The binder covers a largely hydrophobic patch of strands on the sulfur carrier protein ThiS from a Fulvivirga species, bordered by loops bearing asparagine, histidine and glutamine. Every structure and binding effect described here is computed, and none is measured.

The target sequence is: MDVSVNHESYQLDETINLQRLIERLDLSESGIAIAINNVIINRSDWRQTQLSDRDNILIIQAVQGG

The starting minibinder, 84 residues long, is: SETISMEEFDKILDTMVRAFLILKGKDEEPIIEKVKKKLKEKRKELLKEHGVPGKSEISLKTFRKIRKELEKALPEIFEEVLNQ

Here is the predicted structure of the unmutated complex.
Amino acid sequence: MDVSVNHESYQLDETINLQRLIERLDLSESGIAIAINNVIINRSDWRQTQLSDRDNILIIQAVQGG
Amino acid sequence: SETISMEEFDKILDTMVRAFLILKGKDEEPIIEKVKKKLKEKRKELLKEHGVPGKSEISLKTFRKIRKELEKALPEIFEEVLNQ
């Protein structure tokens, strides 16, 4: 399964949910917002949101000063 | 696809702004529109700098560079809008 994260390609060996992707990327769960195919996904829905082949995932961080 | 259209770029900018403002607790339409307008002005400058002003689509490589610059500018633009 191929997805993009911030317009960079990732290959996944199985179907996973959005929460598992965030964990694999080792991202802090606080201070980020996520959209799939230009639809923002509420944090409470991450575990219930299955990734599909060719999904475009946008991850936005709000942490200031780097 | 090795290119991205300006139409798709507009959708990505709208999503970037809305997602950022949700995190800031400021996802109100007047603020969204002001931040998005300033971010689009910055995009116009960056398109010129990268030698692609007025194109209906750009390479994915150029898009990634410009998107990264826009993402870095977003916190400053947000502060400008709040301080008006």

On the binder's first helix, Met16, Ala19, Phe20, Ile22 and Leu23 cover the patch, while Thr15 hydrogen-bonds to target Asn38. Binder Ile12 joins Phe63, Arg64 and Arg67 of the third helix around target His7. Each mutant is built from and compared with the parent sequence, the best binder so far.

Valine in place of Thr3, glutamine in place of Glu33 and arginine in place of Glu79 leave the predicted stability of the complex about unchanged. Positions 3 and 33 make no lasting target contact. Arg79 gains a hydrogen bond to the backbone of target Gly66, but this terminal residue may be too mobile to provide an anchor. The parent sequence stays.

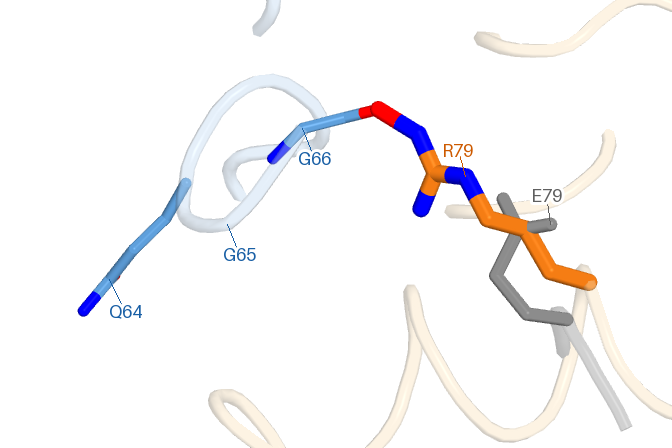
Arginine (orange) in place of Glu79 (gray), with target Gln64, Gly65 and Gly66 (blue). Here and below, any dashes link polar atoms that lie close in one sampled model; the description keeps to bonds found in a majority of the models.

For glutamate in place of Met16 and valine in place of Glu71, binding is expected to fall sharply. Glu16 still lies against target Ile60, but probably pays for putting a charge on a hydrophobic surface. Val71 loses the glancing contact with target Ile59 and Ile60.

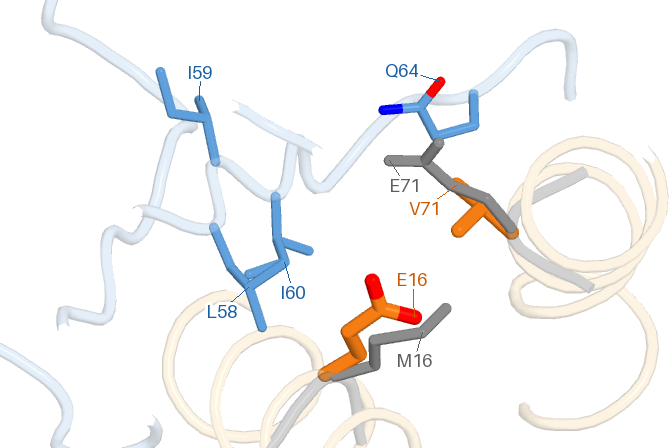
Glutamate in place of Met16 and valine in place of Glu71, with target Leu58, Ile59 and Ile60.

There is reason to expect that methionine in place of Lys24 and histidine in place of Phe63 make binding weaker. Position 24 still only grazes target Ala62. His63 adds a hydrogen bond to target His7, but binder Ala19 loses target Ile40, and that loss may matter more.

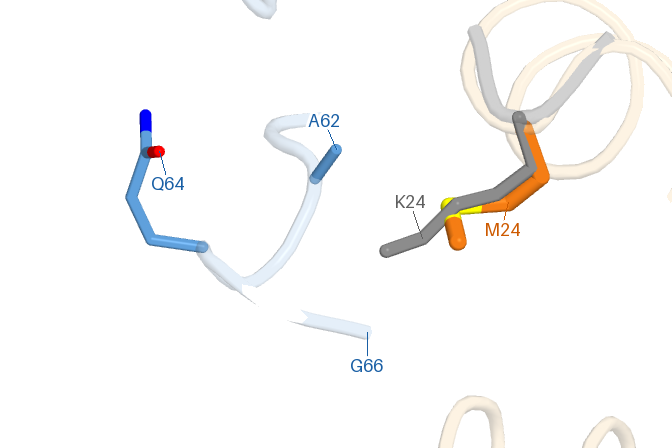
Methionine in place of Lys24, with target Ala62, Gln64 and Gly66.

With glutamine in place of Thr15, threonine in place of Leu23 and leucine in place of Phe63, the modeled complex seems far more loosely bound. The mutant cannot be placed reliably, so its contacts are unknown. Plausibly, glutamine is too long for the space beside target Asn38 and Leu58, or threonine too short to match Leu23's reach across target Gly31, Ile32, Ala33, Gln61 and Ala62.

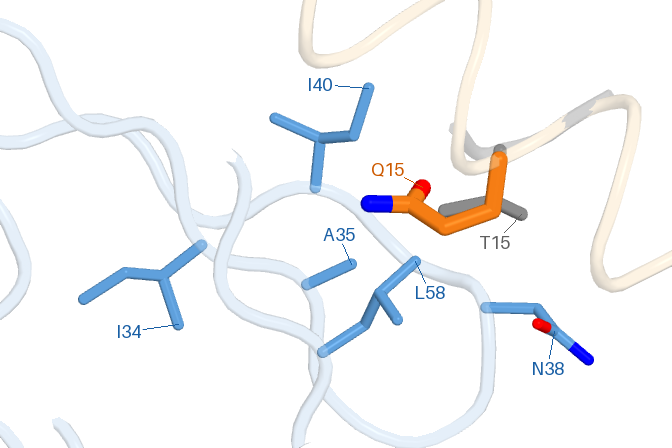
Glutamine in place of Thr15, overlaid on the parent's pose, with target Asn38, Ile40 and Leu58.

When arginine in place of Lys55 and valine in place of Phe63 are modeled, stability is essentially unaffected. Loop position 55 stays off the interface. Val63 gives up the contact with target His7, suggesting that an aromatic ring here is dispensable. Neither substitution is kept.

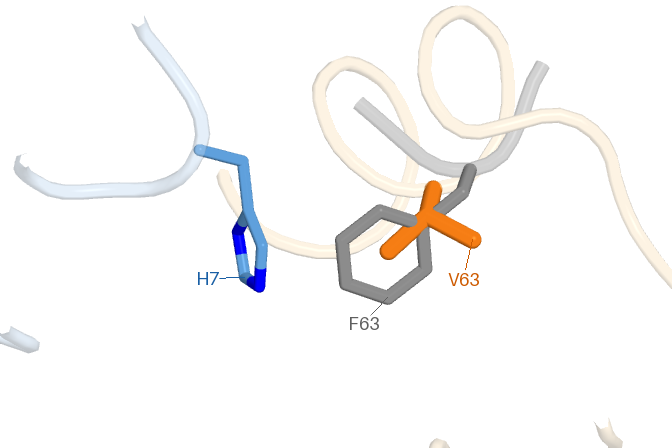
Valine in place of Phe63, with target His7.

Methionine in place of Leu23, glycine in place of Arg67 and histidine in place of Glu79 are predicted to destabilize the complex greatly. No dependable binding arrangement emerges. Glycine removes the side chain that hydrogen-bonds to target Asn6 and His7 and may loosen the helix, while the well-packed Leu23 changes too.

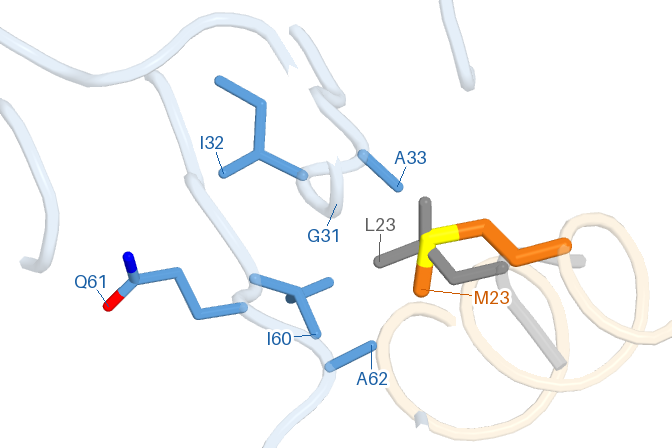
Methionine in place of Leu23, with target Gly31, Ala33 and Ala62.

For valine in place of Thr15 and serine in place of Arg18, the model expects binding to fall. Valine still rests against target Asn38 and Leu58 but lacks the hydroxyl for the hydrogen bond, a likely cost. Position 18 skims target Ile40 either way, while binder Ala19 loses its contact with that residue.

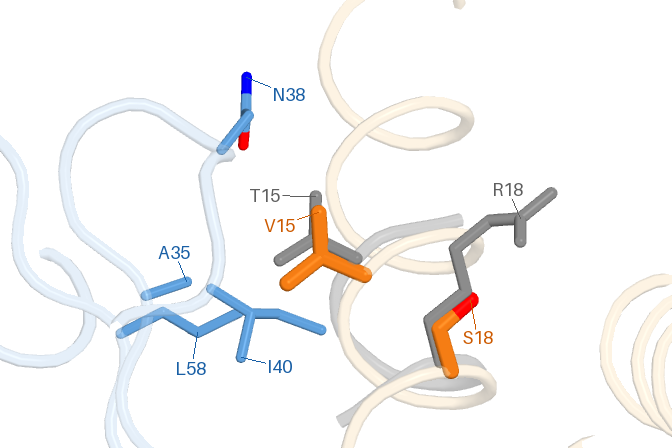
Valine in place of Thr15 and serine in place of Arg18, with target Asn38, Ile40 and Leu58.

Arginine in place of Lys24, tyrosine in place of Phe63 and arginine in place of Glu71 can be expected to make binding much weaker. Each adds a hydrogen bond to the target, reaching the Ala62 backbone, His7 and the Ile59 backbone respectively. However, packing is lost between binder Thr15 and target Asn38, and between binder Ala19 and target Ile40. Hydrogen bonds must compete with water and may be poor compensation.

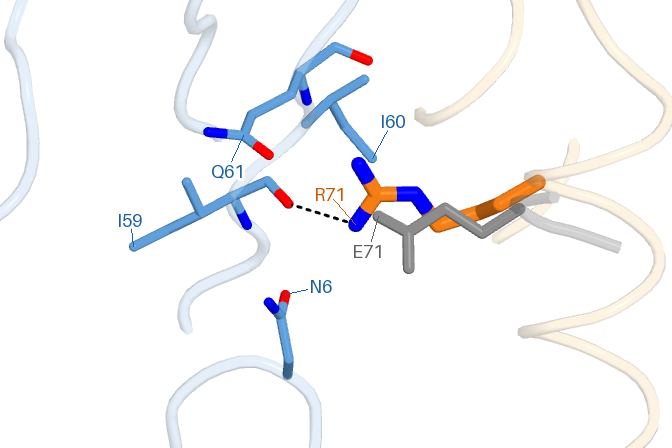
Arginine in place of Glu71, with target Asn6, Ile59 and Ile60.

With asparagine in place of both Leu23 and Arg64, the predicted complex seems far looser. Its geometry is uncertain, but a short polar side chain probably suits Leu23's nonpolar surroundings badly. Arg64's hydrogen bond to the backbone of target His7 is also at risk.

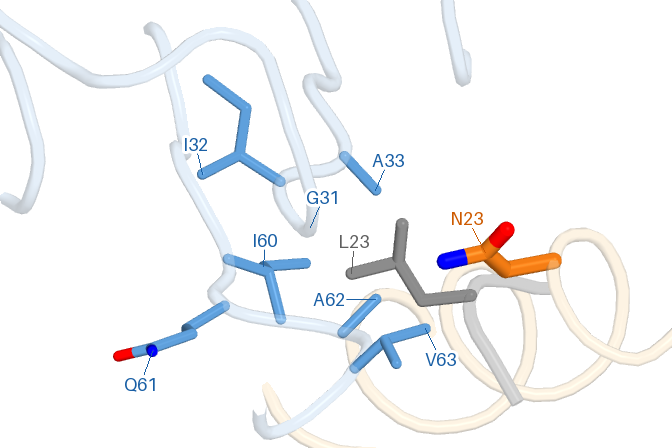
Asparagine in place of Leu23, with target Ile32, Ala33 and Ala62.

When methionine in place of Leu23, phenylalanine in place of Glu71 and proline in place of Glu79 are modeled, the complex is strongly destabilized. Phe71 gains packing against target Asn6, Leu58 and Ile60, but Met23 loses target Gln61 and binder Ala19 loses target Ile60. Pro79, though off the interface, may distort the third helix.

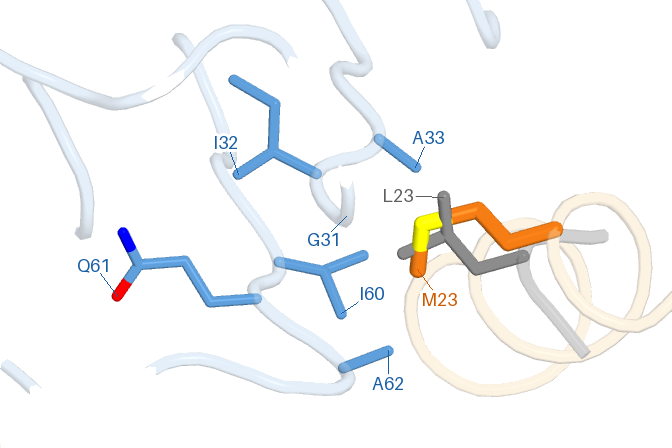
Methionine in place of Leu23, with target Ala33, Ile60 and Gln61.

Valine in place of Leu13 and leucine in place of Ala19 stabilize the computed complex. Position 13 has no persistent target contact. Where Ala19 reaches only target Ile40 and Ile60, leucine also meets target Ala33, Ile34, Ala35 and Leu58, apparently filling spare hydrophobic space. Binder Leu23 gains target Ile60, although binder Phe20 loses target Ala62. This mutant becomes the parent sequence.

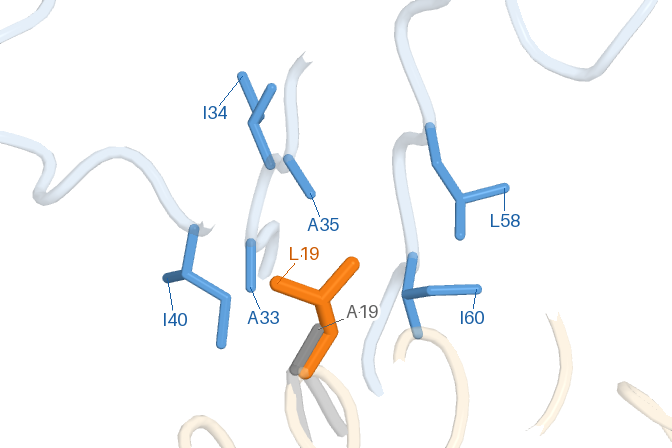
Leucine in place of Ala19, with target Ala33, Ala35, Ile40, Leu58 and Ile60.

For alanine in place of Leu19, methionine in place of Lys24 and glutamine in place of Glu33, predicted binding falls. Ala19 retains only target Ile60, Met24 merely brushes target Ala62, and Gln33 stays off the interface. Since binder Val13 remains, this points to Leu19 as the likelier source of the preceding gain.

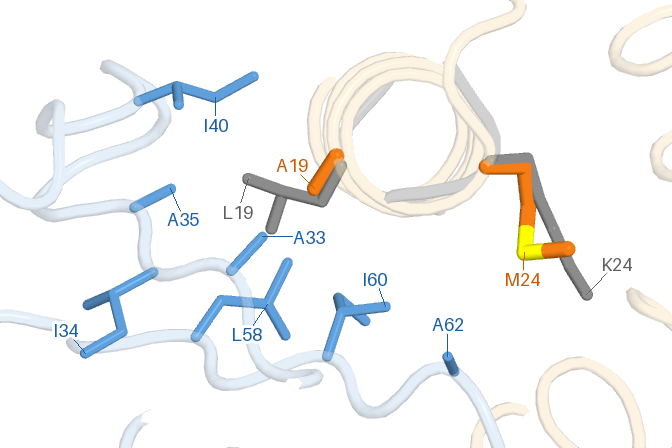
Alanine in place of Leu19 and methionine in place of Lys24, with target Ile40, Ile60 and Ala62.

There is reason to expect that alanine in place of Arg43 and tryptophan in place of Arg67 make binding weaker. Position 43 does not engage the target. Trp67 loses the hydrogen bond to the backbone of target Asn6 but reaches target Leu58 and Ile60, while binder Ile4 and Leu60 gain target His7. These mixed changes do not clearly explain the decline.

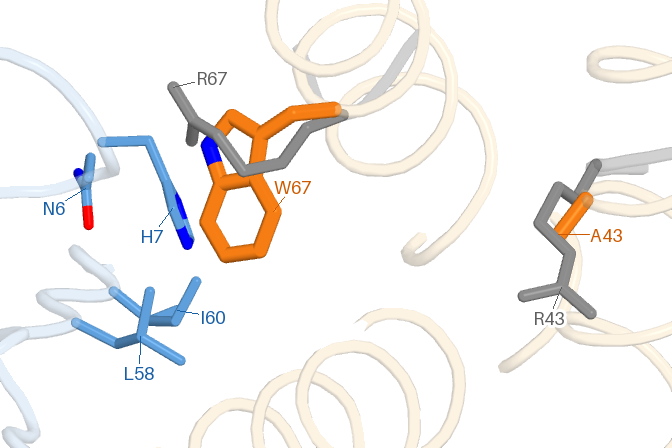
Tryptophan in place of Arg67 and alanine in place of Arg43, with target Asn6, His7 and Leu58.

With threonine in place of Ile12, glutamate in place of Asp14 and alanine in place of Leu19, the modeled complex seems more loosely bound. Thr12 only skims target His7, Asn38 and Leu58, and position 14 remains off the interface. Ala19 retreats to target Ile40 and Ile60, probably reopening the space that leucine fills.

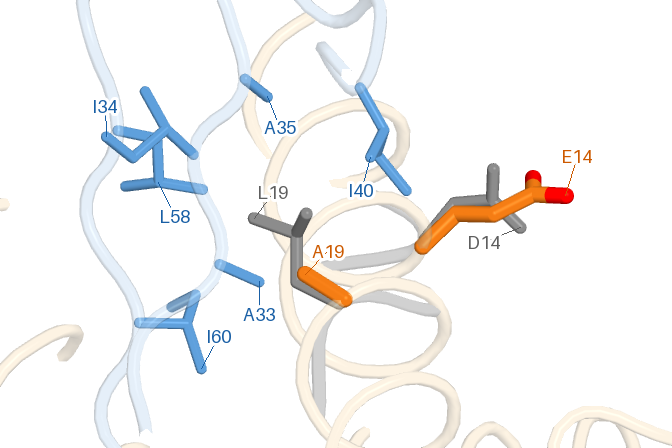
Alanine in place of Leu19 and glutamate in place of Asp14, with target Ala35, Ile40 and Ile60.

When threonine in place of Ile12, isoleucine in place of Phe63 and tryptophan in place of Arg67 are modeled, the complex is stabilized. All three keep contact with target His7, and Thr12 and Trp67 add target Leu58, although the hydrogen bond to target Asn6 is gone. Thr12 and Trp67 each appear in an earlier mutant with weaker predicted binding, so context seems important. Perhaps the smaller neighbors let tryptophan settle differently. All three substitutions enter the parent sequence.

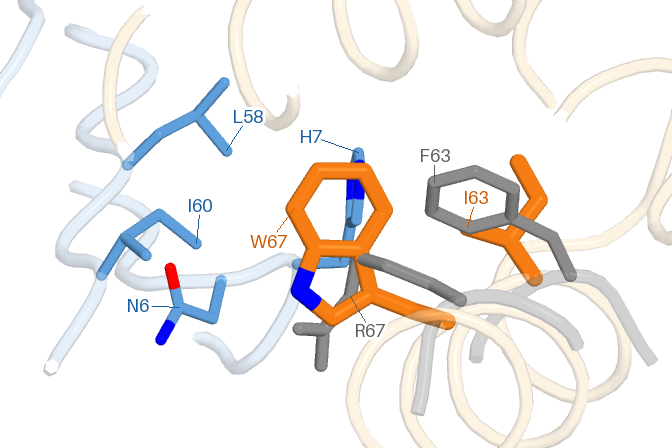
Tryptophan in place of Arg67 and isoleucine in place of Phe63, with target Asn6, His7 and Leu58.

Serine in place of both Lys24 and Pro75 is predicted to destabilize the complex. In the parent, Pro75 rests against target Gln64, while Lys24 grazes target Ala62 and Gln64. Neither serine maintains contact, suggesting that this edge of the interface contributes.

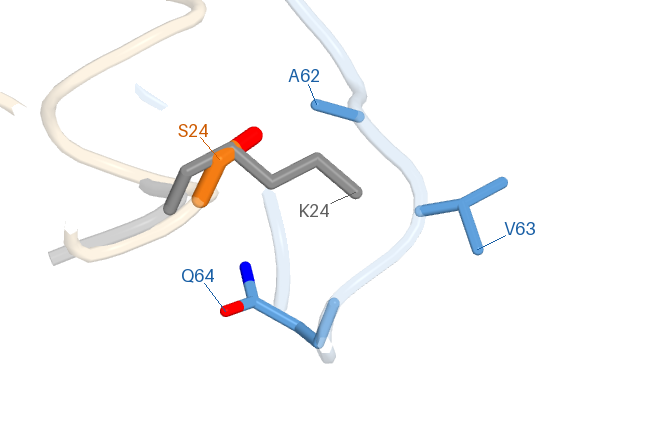
Serine in place of Lys24, with target Ala62, Val63 and Gln64.

For phenylalanine in place of Leu19 and aspartate in place of Pro75, the model expects binding to fall steeply. The mutant has no trustworthy placement on the target. A rigid ring may overfill leucine's site, and aspartate may forfeit proline's packing against target Gln64, but the effects cannot be separated.

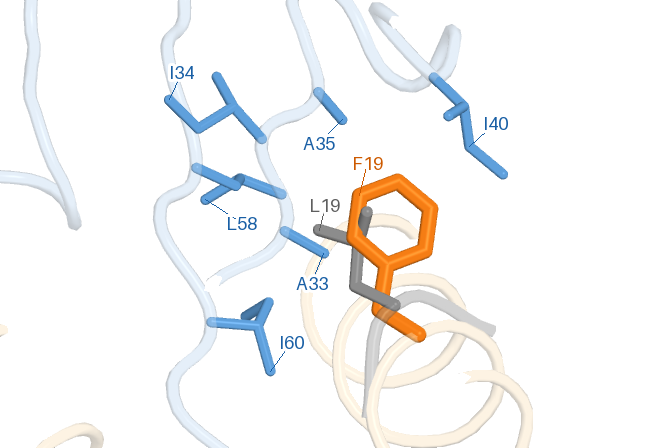
Phenylalanine in place of Leu19, with target Ala33, Ala35, Ile40 and Ile60.

The best design carries Thr12, Val13, Leu19, Ile63 and Trp67. Its interface is confidently modeled, and it is predicted to bind far better than the starting design.

Its sequence is: SETISMEEFDKTVDTMVRLFLILKGKDEEPIIEKVKKKLKEKRKELLKEHGVPGKSEISLKTIRKIWKELEKALPEIFEEVLNQ

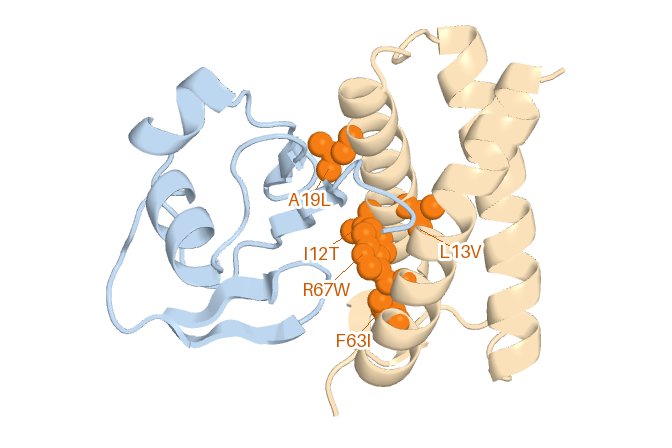
The final complex, with the target pale blue, the binder pale orange and side chains that differ from the start as orange spheres.

Against ThiS, the predictions favor a closely fitted hydrophobic face on the binder's first helix. Leucines at positions 19 and 23 cover the strands around target Ala33 and Ile60, supported by binder Met16, Phe20 and Ile22, while a small hydroxyl-bearing side chain at 15 pairs with target Asn38. Around target His7 and Leu58, they favor binder Thr12, Ile63 and Trp67 as a set. At the edges, binder Arg64 hydrogen-bonds to the backbone of target His7 and forms a salt bridge with target Glu8, and binder Pro75 meets target Gln64.

Because the substitutions come in groups, individual warnings are inferences. The predictions argue against a negative charge at 16, alanine or a bulky ring at 19, replacing Thr15, Leu23 or Pro75, and adding peripheral hydrogen bonds at the expense of central packing.